The binder covers a surface made mostly of loops, with a single strand residue among them, on a Tox-ART-HYD1 domain-containing protein from the scallop Mizuhopecten yessoensis. The structures and binding effects described here are model predictions, and experiments might show otherwise.

The target sequence, possibly one domain of the protein, is: MAGEQTQTLYHHTTKEGANGILKSGHIKESTDMKIGAVYGPGVYMTSYGPEKSQEEIALNNYGNQKGIAIKILQAGKTDAIIAIDIPISQVDKVNSIRDIYIANGNVTLRDKKYSLYVRDVCGNAIIRLQCNSHLSSRSSNDVL

The starting binder is a nanobody: EVQLVESGGGLVQAGGSLRLSCVASGIDIGSRDMAWYRQPPGNERDWVATIRSDGTFYADSVKGRFTVSRDNAKNTLYLQMNSLEPEDTATYYCWDRKSQIWGQGTLVTVSS

Predicted complex (target, then binder):
Amino acid sequence: MAGEQTQTLYHHTTKEGANGILKSGHIKESTDMKIGAVYGPGVYMTSYGPEKSQEEIALNNYGNQKGIAIKILQAGKTDAIIAIDIPISQVDKVNSIRDIYIANGNVTLRDKKYSLYVRDVCGNAIIRLQCNSHLSSRSSNDVL
Amino acid sequence: EVQLVESGGGLVQAGGSLRLSCVASGIDIGSRDMAWYRQPPGNERDWVATIRSDGTFYADSVKGRFTVSRDNAKNTLYLQMNSLEPEDTATYYCWDRKSQIWGQGTLVTVSS
């Protein structure tokens, strides 16, 4: 049912990753934590959105290790942004120093308002898509 | 008010086994996502294992050797560590995701 309090969180990824997410309709939870300090399985998001530089996001998401951040930037892992209005009850803030939120399990897009941004050559985030919830329930309490 | 107390650490020979315990108070452990982390000497804390209502999850470095479990009646989280290697030497912490509370840790030293 619509009506749960939501917040906007951002998933930063490659352009290819964003396309895959849109095609499958969900962000897959990660269990393979090879870089930096991690908080276990989940979908990792941040309140840092398109207004932040790609370097700020890489440092936030992968720990303040400049060498790792450079590799993340070079791999394009901050080149696309999925903005998602997600219920507050579905996520936990898991680090007080870095802005990191985790959702358990895959995050489904279909029942949520979301947007896609893609970074241009200057690093500016350009909106490419905005979608409202696609739930067909047509409840009078739907936010859309 | 959440407290987590780890125990069961010690000195063990490579190839050996230990079982760590984490006794919780202030929460009902059966309803929580909980995890084990470890901090090797001079390094950051690394994730080891997580237990959730939908299953258990392990870092690649411990998969197949370590098992996380819990006893809800005793409000206790366990980490069974088998086939220990010197690289497993660390202080081990349990962690409750929701409260973000850590235990004080228990030291495991694996000697060759």

Numbering runs sequentially along each chain rather than by an antibody scheme. Every substitution is in the binder, and each variant is built on the incumbent, the best design so far.

Thr50Val/Phe57Ser/Gln100Ser alters two CDR2 residues that rest on target Pro41, and a CDR3 glutamine that lies against target Val94 and hydrogen-bonds to the backbone of target Lys93. Against the starting design, its predicted binding is far worse. No reliable pose emerges, and the three substitutions cannot be judged separately.

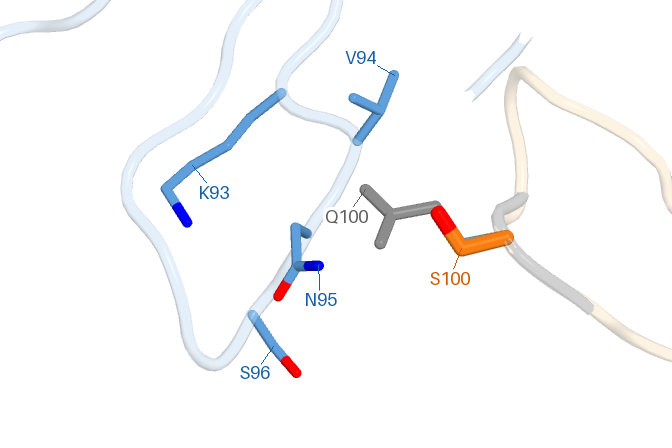
Gln100Ser is laid onto the earlier pose near target Lys93, Val94 and Asn95, with the old side chain gray, the new one orange and target residues blue. Throughout, dashed lines are the polar contacts of just the one model drawn; only those that persist from model to model count as bonds in the text.

Arg97Phe replaces a CDR3 arginine that lies against target Ile102 and hydrogen-bonds to target Asn104. With this substitution, engagement will likely be severely impaired. The model cannot place the binder confidently, perhaps because a ring offers nonpolar surface but neither charge nor hydrogen-bond donors.

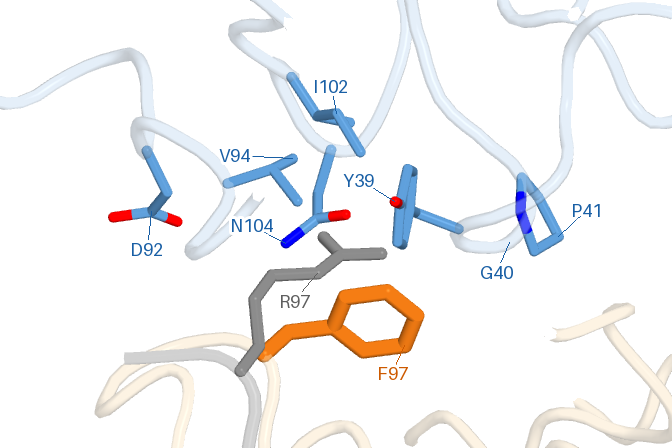
Arg97Phe is shown with target Asp92, Ile102 and Asn104.

Thr50Ala/Arg97Glu/Lys98Glu shortens the threonine on target Pro41 and reverses the charges of Arg97 and Lys98, the latter grazing target Asp92. The modeled complex is greatly destabilized. Its geometry is uncertain, but new carboxylates near the target's aspartate would plausibly be repelled.

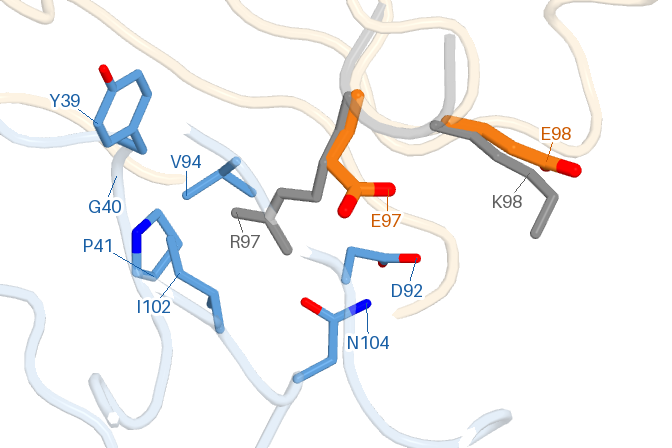
Arg97Glu/Lys98Glu is laid onto the earlier pose near target Asp92, Ile102 and Asn104.

Arg97Asp puts a short acid in place of the arginine spanning target Ile102 and Asn104. The binder's predicted hold is much weaker, with no dependable pose. Lost reach and reversed charge may both contribute.

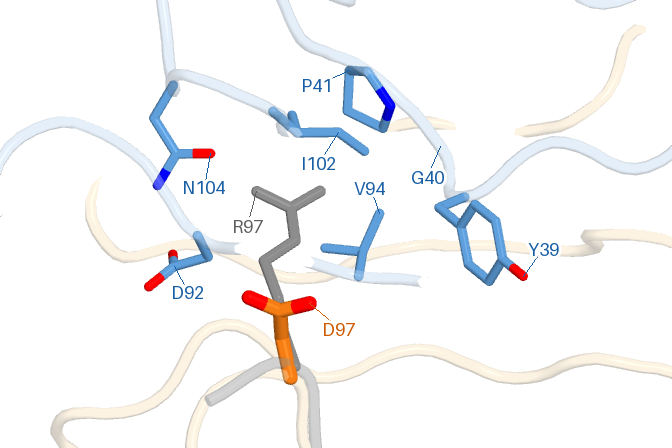
Arg97Asp is laid onto the earlier pose near target Asp92, Ile102 and Asn104.

Asp33Thr/Ser53Pro/Gln100Asn changes a CDR1 aspartate hydrogen-bonded to target Asn104, a CDR2 serine with no steady contact, and the glutamine at target Lys93 and Val94. Its predicted binding is far better, and it becomes the incumbent. Thr33 keeps the bond to target Asn104, which Pro53 just brushes. Asn100 lies against target Asn95 and bonds to its backbone, while the binder's Lys98 and Ser99 backbones gain hydrogen bonds to that same residue. The shorter amide may let CDR3 settle closer, outweighing hydrogen bonds lost by binder Tyr37 and Arg52, although no substitution is tested alone.

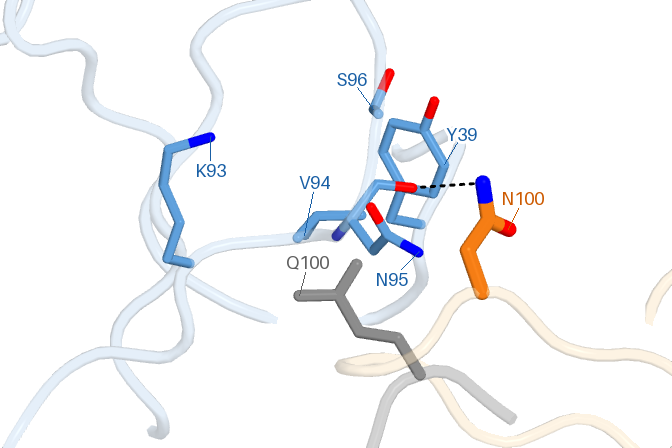
Gln100Asn is shown with target Lys93, Val94 and Asn95.

Pro53Leu/Phe57Tyr/Lys98Thr changes the proline beside target Asn104, the ring on target Pro41, and the lysine whose backbone pairs with target Asn95. Engagement is expected to be badly impaired. No trustworthy pose is available to show why.

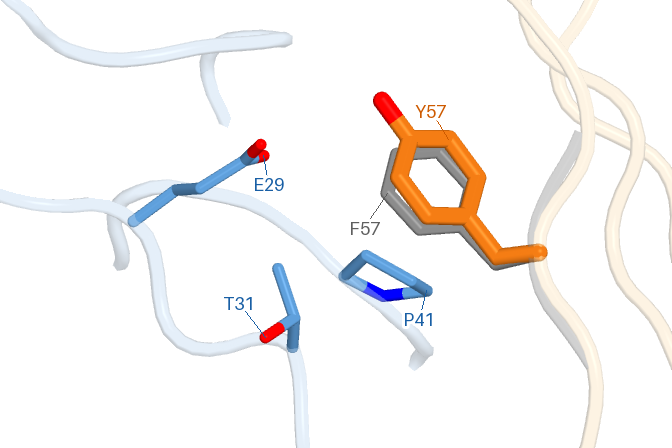
Phe57Tyr is laid onto the earlier pose near target Glu29, Thr31 and Pro41.

Gly30Ser/Arg32Lys/Thr33Pro alters CDR1, where only Thr33, bonded to target Asn104, makes steady contact. The modeled complex is strongly destabilized. Pro33 cannot donate a hydrogen bond and only skims target Asn104, while Ser30 and Lys32 make no steady contact. The binder shifts, gaining framework contacts but losing the backbone bonds from its residues 98 and 99 to target Asn95, which may explain the cost.

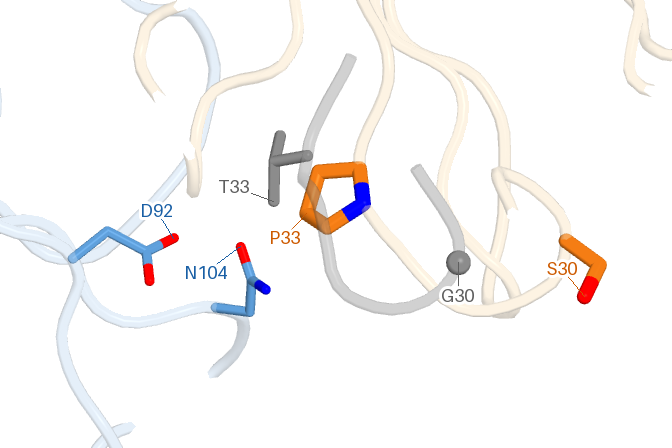
Thr33Pro and Gly30Ser are shown with target Asp92 and Asn104.

Arg52Tyr/Asp54Ser/Arg97Tyr removes the CDR2 salt bridge to target Glu29, an aspartate barely reaching target Asn104, and Arg97, whose contacts in this incumbent include a salt bridge to target Asp92 and a bond to the backbone of target Pro41. The predicted hold is far weaker. The pose is unresolved, but neutral tyrosines could replace neither ion pair.

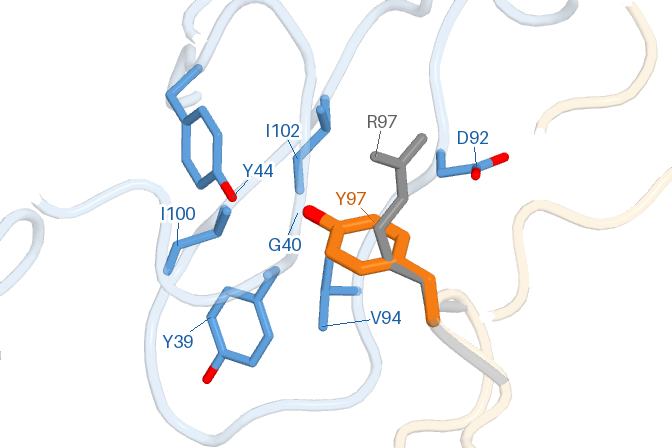
Arg97Tyr is laid onto the earlier pose near target Tyr39, Asp92 and Ile102.

Phe57Val shrinks the CDR2 side chain resting on target Pro41. Its binding is predicted to be better, and it is carried forward. Valine still touches the proline, framework Trp47 now does too, and framework Tyr37 regains a bond to the backbone of target Val38. Binder Thr50 and Arg97 lose packing on target Pro41 and Tyr39, respectively. A smaller nonpolar group may let the framework sit more snugly.

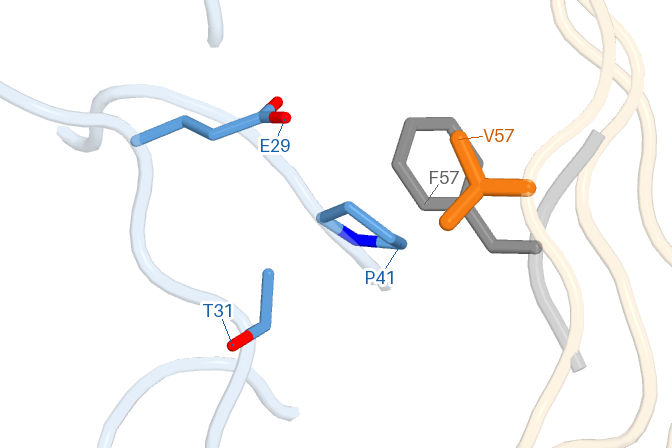
Phe57Val is shown with target Glu29, Thr31 and Pro41.

Lys98Arg keeps the positive charge of a residue whose backbone pairs with target Asn95. Engagement will likely be preserved at about the same level, so the incumbent stays. Arginine retains the pairing and adds a salt bridge to target Asp92. That may bring little because binder Arg97 already pairs with this aspartate.

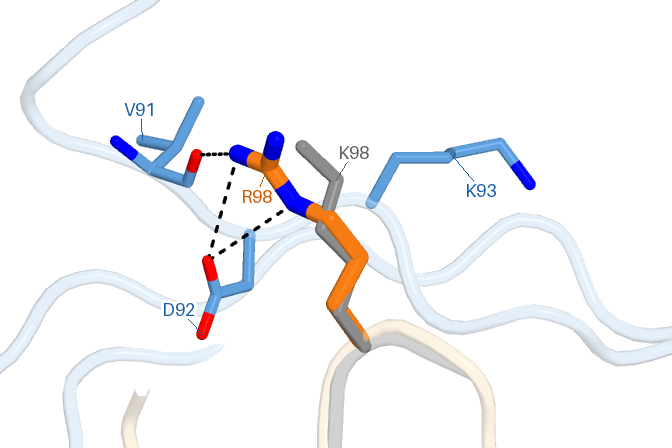
Lys98Arg is shown with target Val91, Asp92 and Lys93.

Arg52Ser/Arg97Thr/Lys98Ile replaces the arginines paired with target Glu29 and Asp92, along with the lysine at target Asn95. The modeled complex is greatly destabilized and has no convincing pose. Losing both salt bridges is a plausible cause.

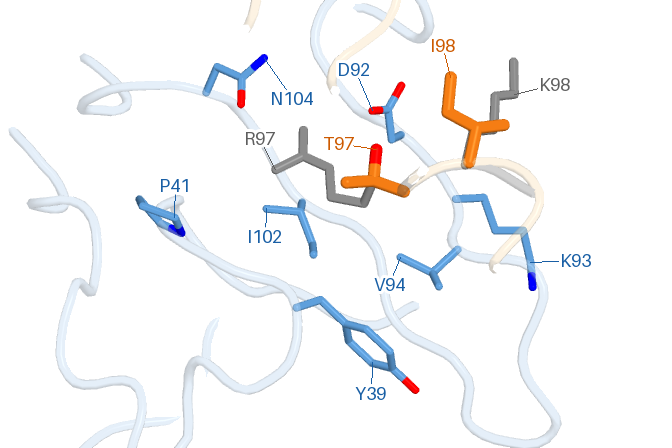
Arg97Thr/Lys98Ile is laid onto the earlier pose near target Asp92, Val94 and Asn104.

Arg52Phe/Trp95Leu/Arg97Met changes the same arginines and the CDR3 tryptophan lying against target Tyr39. The predicted hold is much weaker, and the binder's position is uncertain. Nonpolar side chains are probably poor partners for the target's acids, and any cost of losing the tryptophan cannot be separated out.

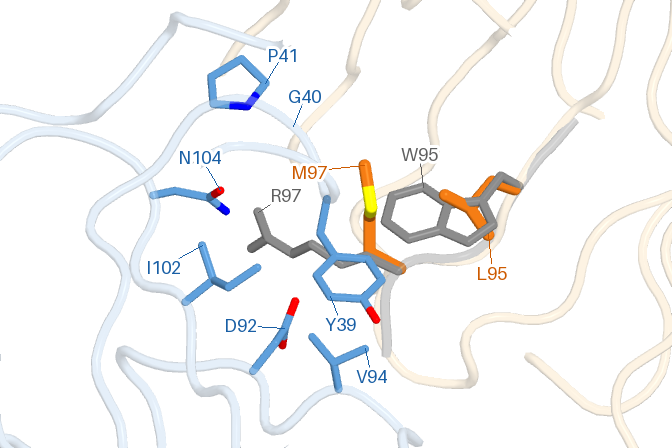
Arg97Met and Trp95Leu are laid onto the earlier pose near target Tyr39, Asp92 and Ile102.

Gly55Ser/Lys98Thr/Ser99Thr alters a CDR2 glycine with no steady contact and the CDR3 residues whose backbones bond to target Asn95. Its predicted binding is better, making it the incumbent. Both threonines keep those bonds, Thr98 lies against target Asp92, and Ser55 makes no steady contact. Binder Arg52 gains hydrogen bonds to target Asn104 and the backbone of target Pro41, while Val57 loses its packing there. Branched threonines may steady the extended backbone, though credit belongs to the set. Lys98Thr also appeared in the rejected Pro53Leu/Phe57Tyr/Lys98Thr, suggesting that its companions or background mattered there.

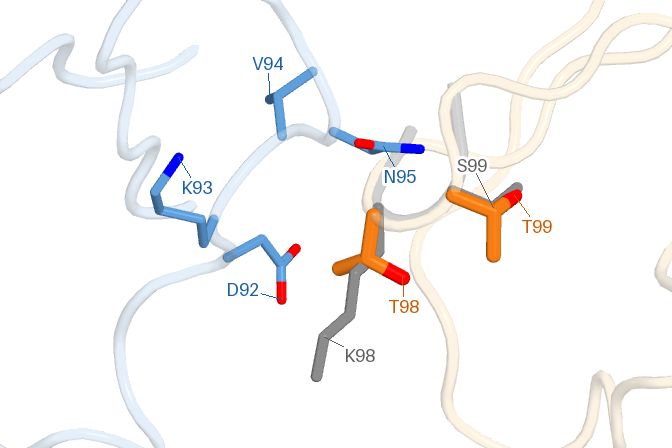
Lys98Thr/Ser99Thr is shown with target Asp92, Val94 and Asn95.

Arg97Ser truncates the side chain that links target Pro41, Asp92, Ile102 and Asn104. Engagement will likely be severely impaired, and no firm pose is found. Serine is polar, but presumably too short to span these partners, and it carries no charge.

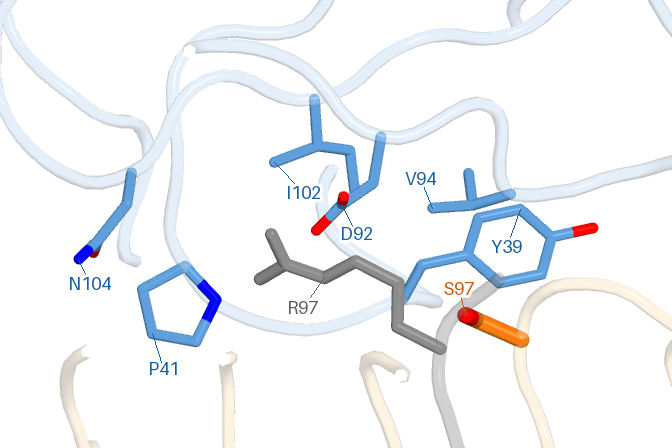
Arg97Ser is shown with target Pro41, Asp92, Ile102 and Asn104.

Thr33Ser/Thr50Val/Arg97Val changes that arginine, the threonine bonded to target Asn104, and the threonine grazing target Pro41. The modeled complex is strongly destabilized. Ser33 bonds to target Asp92 instead, Val50 sits against target Pro41, and the framework gains contacts with target Met33. Val97 merely touches target Asp92, so the added packing apparently cannot replace the arginine's polar network.

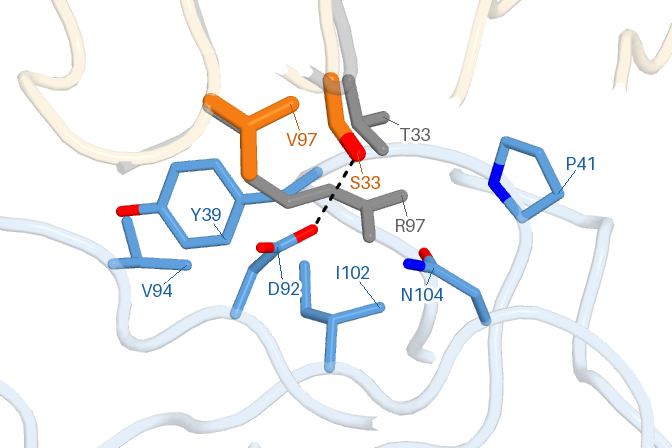
Arg97Val and Thr33Ser are shown with target Asp92, Ile102 and Asn104.

Ser31Gly removes a CDR1 side chain with no steady target contact. The predicted hold is essentially unchanged, and the incumbent stays. Glycine makes no steady contact either, as expected for a position outside the interface.

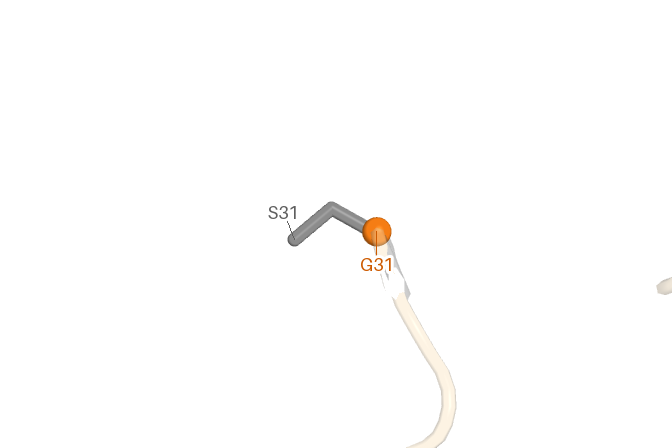
Ser31Gly is shown with no target residue close enough to be drawn.

Thr33Ser/Thr50Lys/Thr98Ile replaces threonines that bond to target Asn104, skim target Pro41 and lie against target Asp92, respectively. Its predicted binding is far worse. Without a credible pose the cause is unclear, though a long, charged lysine may fit poorly beside the proline.

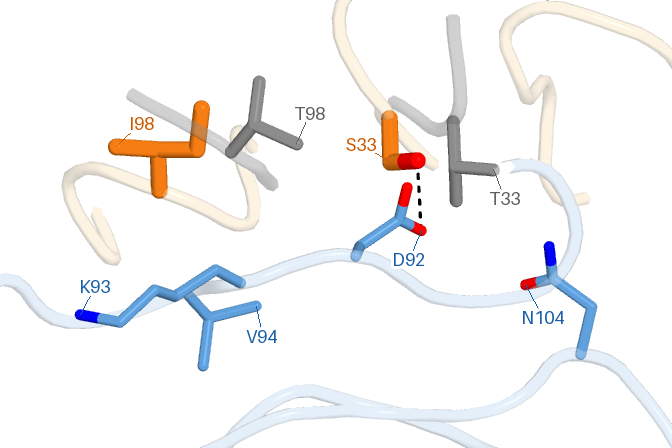
Thr98Ile and Thr33Ser are shown with target Asp92, Val94 and Asn104.

The best design overall carries Asp33Thr/Ser53Pro/Gly55Ser/Phe57Val/Lys98Thr/Ser99Thr/Gln100Asn. It is predicted to bind far better than the starting nanobody, with a confidently modeled interface.

Its sequence is: EVQLVESGGGLVQAGGSLRLSCVASGIDIGSRTMAWYRQPPGNERDWVATIRPDSTVYADSVKGRFTVSRDNAKNTLYLQMNSLEPEDTATYYCWDRTTNIWGQGTLVTVSS

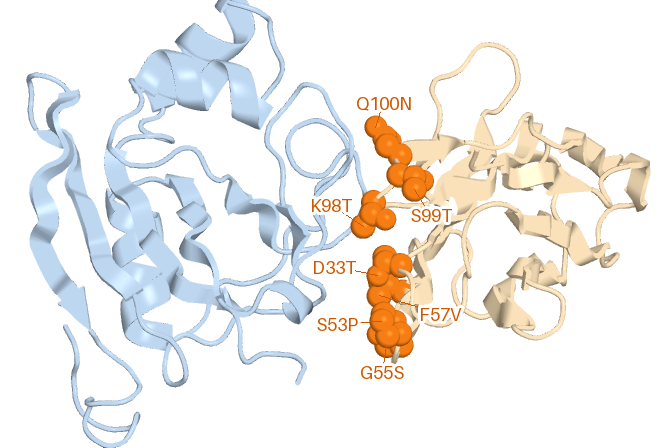
The whole final complex is shown with the target pale blue, the binder pale orange, and side chains that differ from the start as orange spheres.

For this target, the predictions favor above all an arginine at binder position 97, long enough to lie on target Ile102 while pairing with target Asp92 and bonding to target Pro41 and Asn104. Binder Arg52 serves target Glu29 similarly, though it is never replaced alone. Compact polar residues suit binder positions 98 to 100, where Thr, Thr and Asn hold target Asn95 largely through backbone bonds, and position 33, where threonine bonds to target Asn104. Binder Tyr37, Trp47 and Trp95, all aromatic, cover the target's stretch from Val38 to Pro41, and valine is preferred to phenylalanine at binder position 57. Extra charge pairing from binder position 98 and removal of the side chain at 31 bring no predicted gain. The predictions argue against any tested replacement of Arg97, whether acidic, aromatic, aliphatic or small, and more tentatively against proline at binder position 33 or changes that pull CDR3 away from target Asn95.